A protein surface that mixes exposed hydrocarbon with charged side chains poses a double problem: a binder must cover the greasy parts without stranding charges away from water. The site considered here, largely helical and rich in leucine, arginine and glutamate, belonged to a putative bacterial PIN-family toxin from a toxin-antitoxin system. The binder was a nanobody, numbered sequentially along its chain rather than by antibody convention. Every structure and binding outcome below was computed, not measured.

The target sequence was: MSADRPKIRAVFDCMVFLQGAARRESPAGACLLLVELEAVELYLSKEIIAEVRDVLTRPRVKQKFPALTEQLVDRFLAVLEKRAVLIPNVPRVFTYERDLKDEPYINLAIAAGASYLVSRDSDILDLRTPSRPDCDRLRNCAPRLQIVDPVAFLVELRRSEQSRY

The starting nanobody was: QVQLQESGGGLVQAGGSLRLSCAASGSDVDISLAGWYRQAPGKEREFVAAIFRNGFALYADSVKGRFTISRDNAKNTVYLQMNSLKPEDTAVYYCAVLVLGRDIRSYWGQGTQVTVSS

The two are predicted to dock like this:
């Protein structure tokens, strides 16, 4: 599926997938709607697919969100895999010792040349803080990558509509 | 608080036309992005078309040239004009909208059946 205009290129962290799957009317659910409607080009890796599946099937998650059955999670991920661009080999060019579990999302965003990494995770969002050495290292790897939470991402879509979309 | 009412589905012969409507009602409705997807029995759901507030539209390759998405912002309604219908267009068609008012919300319709007979 192609359009005359480039799509917004994005990576979502695991909590965006969890909250979007569990609560469709949330800001995370709206981010997933943008993917479903082809307004956003979502990138995935095998590592991220595996982590999202693991997290969505954890007993504590099932207890909190009983509707997230294995069948629903399988269907959810199958739809995402169909819609997203899979990057098969993601180099580890950015290290983030503070939070090793977030490295795959950051490195995917670098490899994909994504414009946005959408996250509610405080460790990921802290990479926006200019006084931190990790922020400087990330800018060297991905000078145009913007790290935003889901609400900020949706506001950016509104601004993009008014200018170019 | 926002409700979607889909209409315009039904049975039509191949080569015919249908116009689907998706009307949003409620307070402070300001549709930013809206679209249609469809699901035939035993198949995965499929993107059909999407439209931004400024009228920019995206289409699946399978419907490009035959389907036209449009919107009437004054009526908070999104339309899908389906021309040159084929049996493979038979599906339940769902609308979905993103509202960017004071709160950011997405809403999903319950679906309307389109059946195209040969």
């Amino acid at each position: 599926m192609s359009a005359d205009r480039p799509k917004i290129r994005a990576v979502f962290d695991c909590m965006v997938f969890l909250q979007g799957a569990a609560r469709r009317e949330s800001p995370a659910g709206a981010c997933l709607l943008l993917v479903e409607l082809e307004a956003v080009e979502l990138y995935l890796s095998k590592e991220i697919i595996a982590e999202v599946r693991d997290v969505l099937t954890r007993p504590r998650v099932k207890q909190k969100f009983p509707a997230l059955t294995e069948q629903l999670v399988d269907r959810f991920l199958a739809v995402l895999e169909k819609r997203a661009v899979l990057i098969p080999n993601v180099p580890r060019v950015f290290t983030y010792e503070r939070d090793l579990k977030d490295e795959p999302y950051i490195n995917l965003a670098i490899a994909a040349g994504a414009s946005y990494l959408v996250s509610r995770d405080s460790d990921i969002l802290d990479l926006r803080t200019p006084s931190r050495p990790d922020c400087d290292r990330l800018r060297n790897c991905a000078p145009r990558l913007q790290i935003v939470d889901p609400v900020a991402f949706l506001v950016e879509l509104r601004r993009s509509e008014q200018s170019r979309y | 608080q926002v409700q979607l009412q889909e209409s315009g589905g039904g049975l039509v012969q191949a080569g015919g036309s249908l116009r689907l409507s998706c009307a949003a009602s409620g307070s402070d409705v300001d549709i930013s992005l809206a679209g249609w997807y469809r699901q035939a029995p035993g198949k995965e759901r499929e993107f059909v078309a999407a439209i931004f507030r400024n009228g920019f539209a995206l289409y699946a390759d399978s419907v490009k040239g035959r389907f036209t998405i449009s919107r009437d912002n004054a009526k908070n309604t999104v339309y899908l004009q389906m021309n040159s219908l084929k049996p493979e267009d038979t599906a339940v068609y769902y609308c979905a909208v993103l509202v960017l008012g004071r709160d950011i919300r997405s809403y999903w319709g319950q679906g309307t059946q389109v059946t195209v007979s040969s």

Each step altered the incumbent, the best design up to that point, and was judged against it.

The first step changed alanine 34 to phenylalanine in the binder's CDR1 loop, where the alanine grazed target Leu37. Predicted binding worsened sharply. No reliable pose emerged, so the cause was uncertain, though the ring may have lacked room.

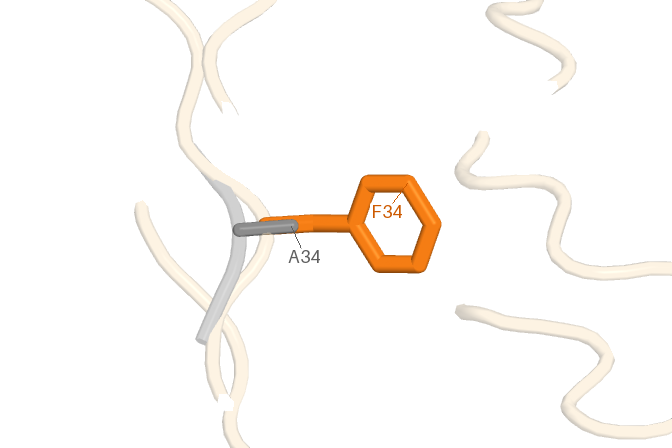
Alanine 34 to phenylalanine, overlaid on the earlier pose, with the old side chain gray and the new one orange; target residues, blue in the close-ups, are too distant to appear here. Throughout, dashed lines are the polar contacts of just the one model drawn; the text goes by what most predictions agree on, which may be fewer bonds.

The second step changed leucine 33 to serine in CDR1 and glycine 101 to asparagine in CDR3. The leucine lay against target Leu34 and Leu37, while the glycine brushed target Arg158. The pair rendered the binder far less potent in the prediction, with no dependable pose. Losing the leucine's hydrophobic contacts was a plausible cause, but neither change was tested alone.

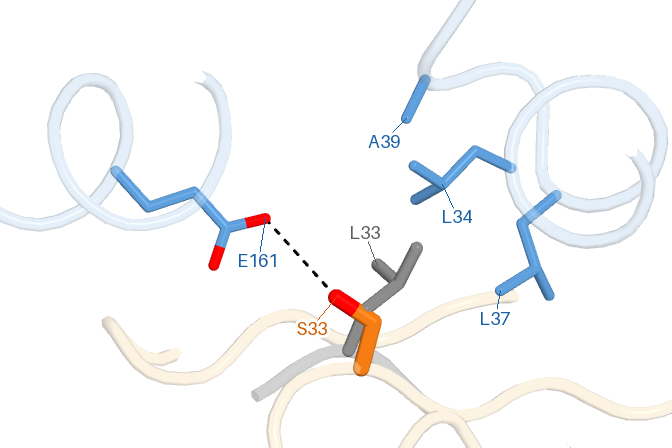
Leucine 33 to serine, with target Leu34, Leu37, Ala39 and Glu161.

Next came leucine 98 to aspartate and arginine 105 to leucine, both in CDR3. The former residue rested on target Ala30, and the latter skimmed target Glu25. This variant was predicted to underperform the incumbent badly and could not be placed with confidence. Burying a carboxylate against hydrocarbon is costly, although either change could have been responsible.

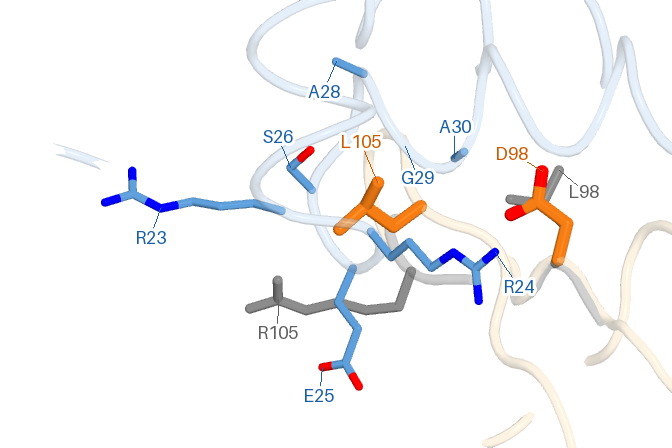
Leucine 98 to aspartate and arginine 105 to leucine, overlaid on the earlier pose near target Arg24, Glu25 and Ala30.

In CDR2, the next step changed phenylalanine 52 to tryptophan, replacing a ring that leaned on target Glu161. With tryptophan present, the modelled hold tightened, and this design became the incumbent. The indole kept that contact and also reached target Ala39. Its broader face probably covered the site better, even though binder Ser32 lost a hydrogen bond to Glu161 and binder Leu33 lost contact with target Leu34.

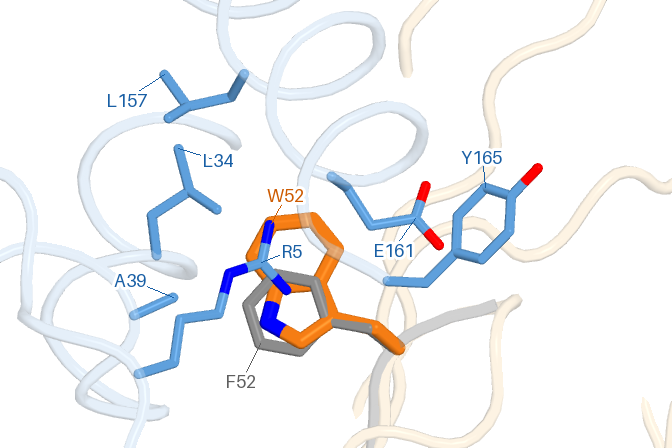
Phenylalanine 52 to tryptophan, with target Ala39, Leu157 and Glu161.

Serine 32 to leucine followed in CDR1, where the serine now only grazed target Glu161. Predicted binding held steady, and the incumbent stayed. The leucine settled against target Arg158 and Glu161, and binder Leu98 picked up target Leu33, but the added contact brought no evident benefit.

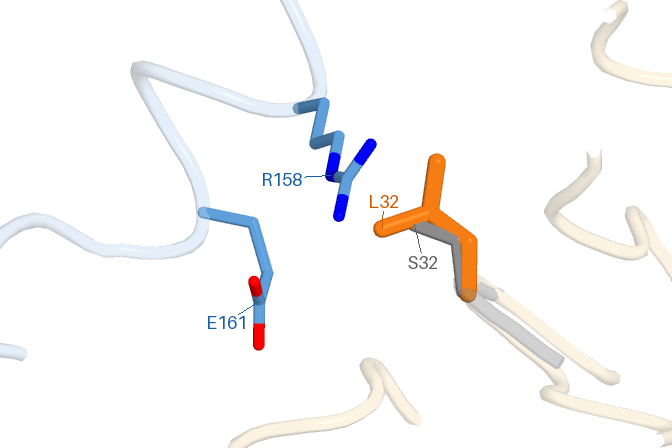
Serine 32 to leucine, with target Arg158 and Glu161.

The sixth step changed aspartate 30 to glutamate, at a CDR1 position with no lasting target contact. This left the binder neither more nor less potent in the model and was not kept. Glutamate formed a salt bridge with target Arg158 and binder Trp52 reached target Leu157, but binder Arg53 lost its salt bridge to target Glu161. The gains and loss may have cancelled.

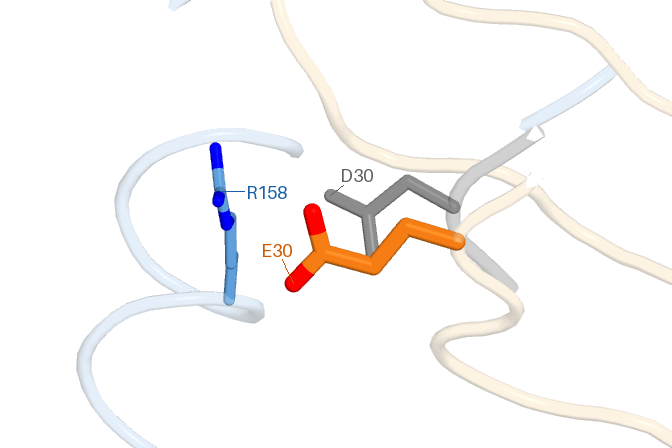
Aspartate 30 to glutamate, with target Arg158.

Then came serine 106 to lysine in CDR3. The serine hydrogen-bonded to the backbone of target Arg24 and sat against target Leu33. The lysine variant fell far short of the incumbent in predicted binding and gave no trustworthy pose. A long, charged side chain probably could not fit so close to the target.

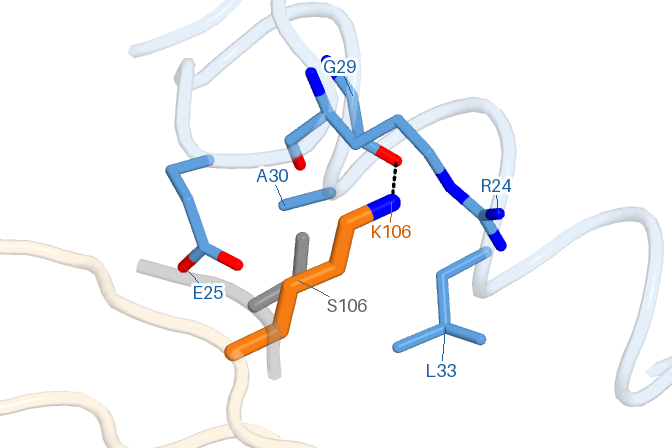
Serine 106 to lysine, with target Arg24, Glu25, Ala30 and Leu33.

The eighth step changed tryptophan 52 to tyrosine, replacing the indole that spanned target Ala39 and Glu161. With tyrosine there, the computed grip loosened, so tryptophan stayed. Tyrosine kept the Glu161 contact and hydrogen-bonded to target Arg164, while binder Ser32 regained its bond to Glu161. Like phenylalanine, however, it missed Ala39, suggesting that coverage mattered more here than extra hydrogen bonds.

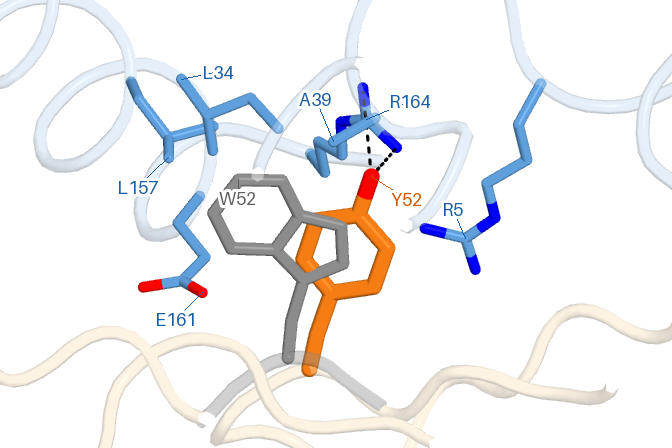
Tryptophan 52 to tyrosine, with target Ala39, Glu161 and Arg164.

Arginine 53 to glutamine in CDR2 was then paired with leucine 100 to serine in CDR3. The arginine made a salt bridge and a backbone hydrogen bond with target Glu161, and the leucine lay along target Arg158. Predicted binding deteriorated greatly, leaving no credible pose. A charge pair and a nonpolar contact were removed together, so their costs could not be separated.

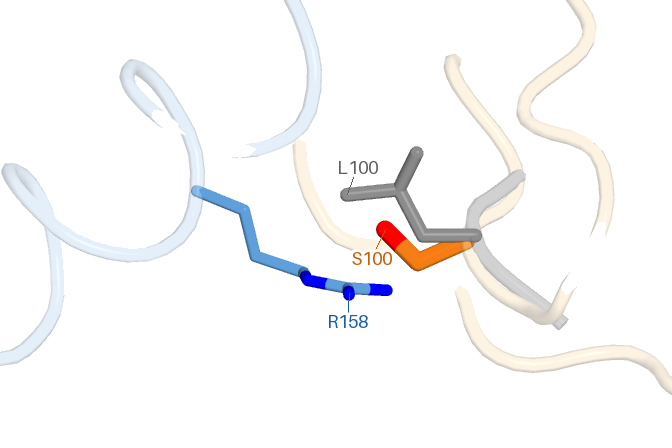
Leucine 100 to serine, with target Arg158.

The tenth step changed asparagine 54 to serine in CDR2. The asparagine hydrogen-bonded to the backbone of target Glu161 and touched target Tyr165. Serine made the binder more potent in the prediction and was carried forward. It retained the Tyr165 contact, but the hydrogen bond disappeared, as did the salt bridge from binder Arg53. The contacts did not explain the gain.

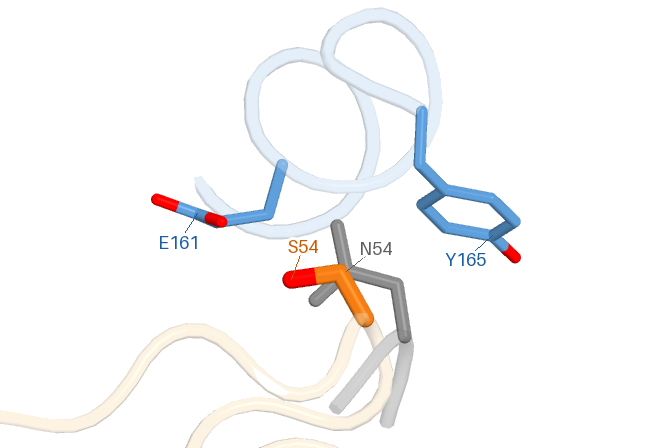
Asparagine 54 to serine, with target Glu161 and Tyr165.

The following step combined aspartate 30 to glutamate with serine 106 to alanine. The aspartate brushed target Arg158, and the serine bonded to the backbone of target Arg24. This design was predicted to outperform the incumbent and replaced it. Glu30 made no steady contact, whereas Ala106 nestled against target Ala30 and Leu33 and formed a backbone-to-backbone hydrogen bond with target Glu25. Elsewhere, binder Leu98 reached target Leu154, and binder Arg45 gained a backbone hydrogen bond to target Arg83, despite their like charges. Since glutamate alone had been neutral earlier, the snug methyl group was the likelier contributor.

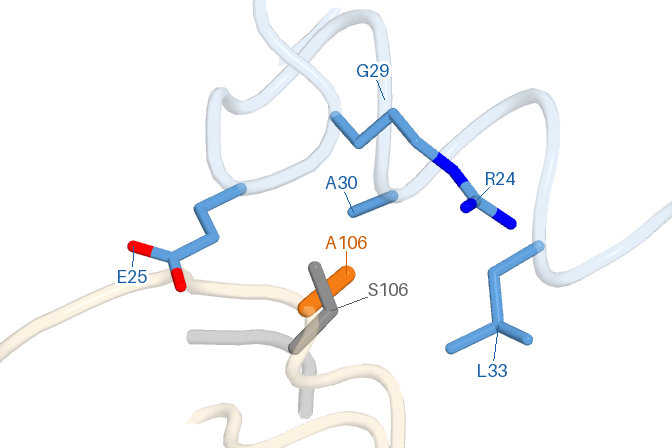
Serine 106 to alanine, with target Arg24, Glu25, Ala30 and Leu33.

The twelfth step changed leucine 100 to phenylalanine. The leucine touched target Leu154 and Arg158, with a backbone hydrogen bond to the latter. With the ring in place, the predicted hold strengthened, giving a new incumbent. Phenylalanine contacted both residues and added target Val155, probably covering more of the helix's nonpolar face. Binder Leu33 regained target Leu34, while binder Leu98 slipped off target Ala30 and Leu34.

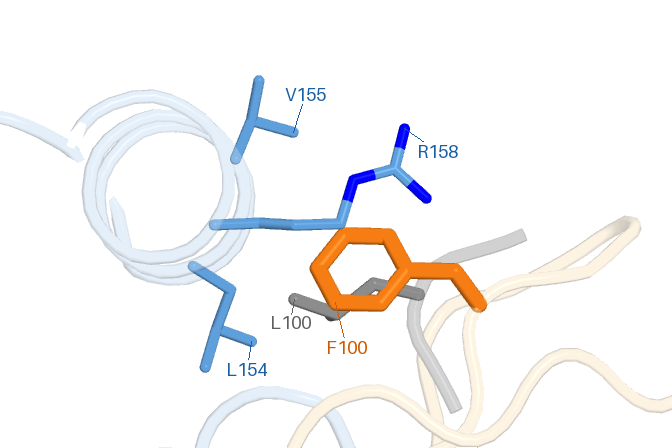
Leucine 100 to phenylalanine, with target Leu154, Val155 and Arg158.

Leucine 58 to asparagine came next, at a CDR2 position that skimmed target Met1, Leu37, Glu38 and Ala39. Computed binding was about the same, and leucine remained. Asparagine only brushed Leu37 and Glu38, consistent with a position that contributed little.

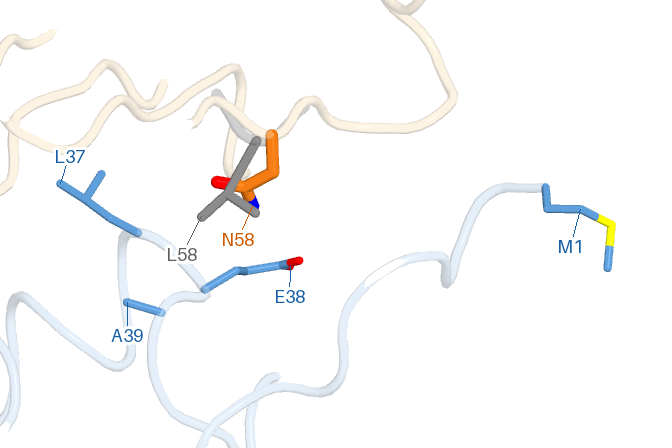
Leucine 58 to asparagine, with target Met1, Leu37, Glu38 and Ala39.

Another step changed aspartate 28 to asparagine, at a CDR1 position lacking any steady target contact. This rendered the binder no more and no less potent in the model and was not adopted. Asparagine also found no partner, so the charge was probably too remote to matter.

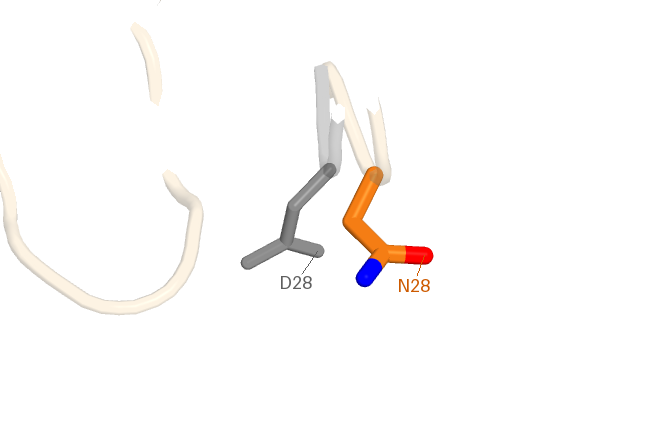
Aspartate 28 to asparagine, with no target residue near enough to draw.

The fifteenth step changed phenylalanine 56 to serine in CDR2, where the ring rested on target Ser2 and Arg5. The variant matched the incumbent in predicted binding without displacing it. Serine hydrogen-bonded to target Arg164 instead, suggesting that the ring's contacts were replaceable.

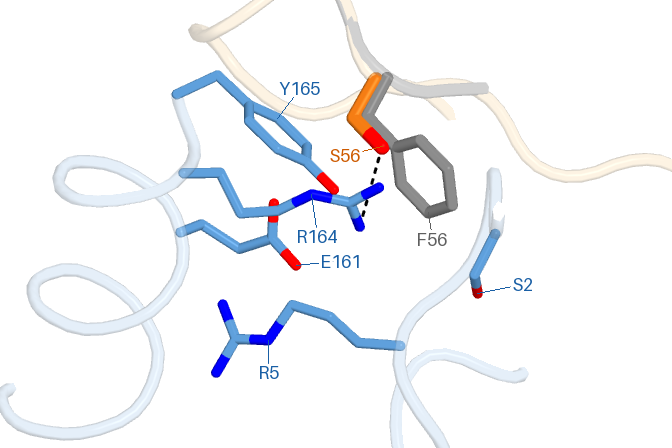
Phenylalanine 56 to serine, with target Ser2, Arg5 and Arg164.

Then came glutamate 30 to aspartate, reversing an earlier change at a residue now salt-bridged to target Arg158. The modelled hold was essentially unchanged, and glutamate stayed. Aspartate made the same bridge, although binder Leu33 and Tyr107 lost contact with target Leu34 and Glu25, respectively. Either acid served, which further pointed to Ala106 as the source of the earlier paired gain.

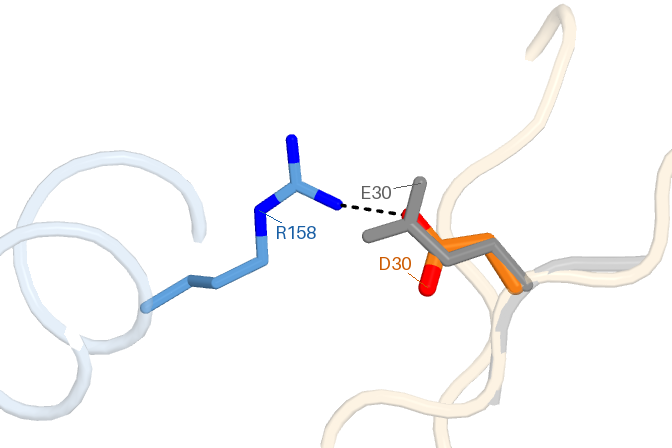
Glutamate 30 to aspartate, with target Arg158.

The next step changed alanine 106 to tyrosine. The alanine sat against target Ala30 and Leu33, its backbone bonded to that of target Glu25. Predicted binding worsened severely, and no convincing pose was found. Together with the lysine result, this suggested room for only a small side chain.

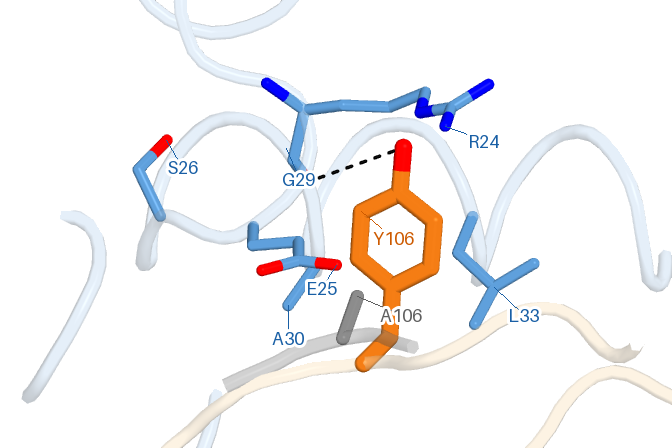
Alanine 106 to tyrosine, with target Glu25, Ala30 and Leu33.

The eighteenth step changed phenylalanine 56 to glutamate, again replacing the ring against target Ser2 and Arg5. This left predicted potency about level, and the incumbent stood. Glutamate formed a salt bridge with target Arg164, and binder Ser54 gained a backbone hydrogen bond to target Glu161. Aromatic, polar and acidic residues had all served here, probably because each could find a partner at the interface's edge.

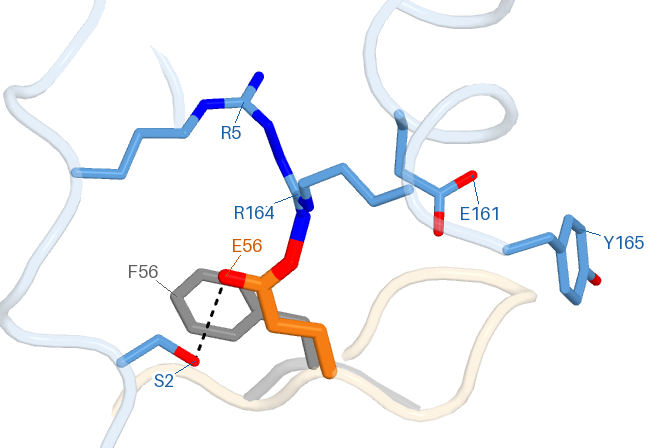
Phenylalanine 56 to glutamate, with target Ser2, Arg5, Glu161 and Arg164.

The best design overall came from the twelfth step and carried Glu30, Trp52, Ser54, Phe100 and Ala106. It had a confidently modelled interface and was predicted to bind far better than the starting nanobody.

Its sequence was: QVQLQESGGGLVQAGGSLRLSCAASGSDVEISLAGWYRQAPGKEREFVAAIWRSGFALYADSVKGRFTISRDNAKNTVYLQMNSLKPEDTAVYYCAVLVFGRDIRAYWGQGTQVTVSS

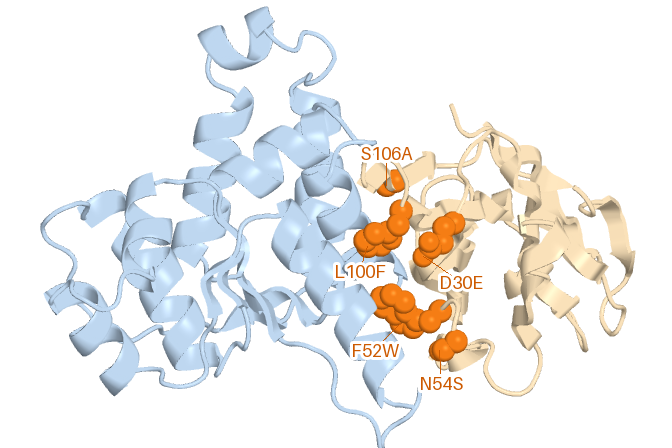
The final complex, with the target pale blue, the binder pale orange and the side chains that differ from the start as orange spheres.

For this target, the predictions favored well-fitted nonpolar coverage. They preferred tryptophan at binder position 52, against target Ala39, Leu157 and Glu161, and phenylalanine at 100, against target Leu154, Val155 and Arg158. Position 106 needed a small residue, apparently best alanine, beside target Ala30 and Leu33, and serine was preferred to asparagine at 54. Binder Leu33, Arg53 and Leu98 seemed worth preserving, though they were altered only in paired changes. The framework also supplied contacts, untested here, including binder Phe47 on target Leu37, Trp108 on target Leu33, and Arg45 paired with target Glu36.

Binder positions 28, 30, 32, 56 and 58 tolerated the substitutions tried, and new salt bridges alone brought no predicted gain. The models argued against bulk at 34 or 106, against a smaller ring at 52 and, less certainly, against polar replacements for the hydrophobic residues at 33, 98 and 100.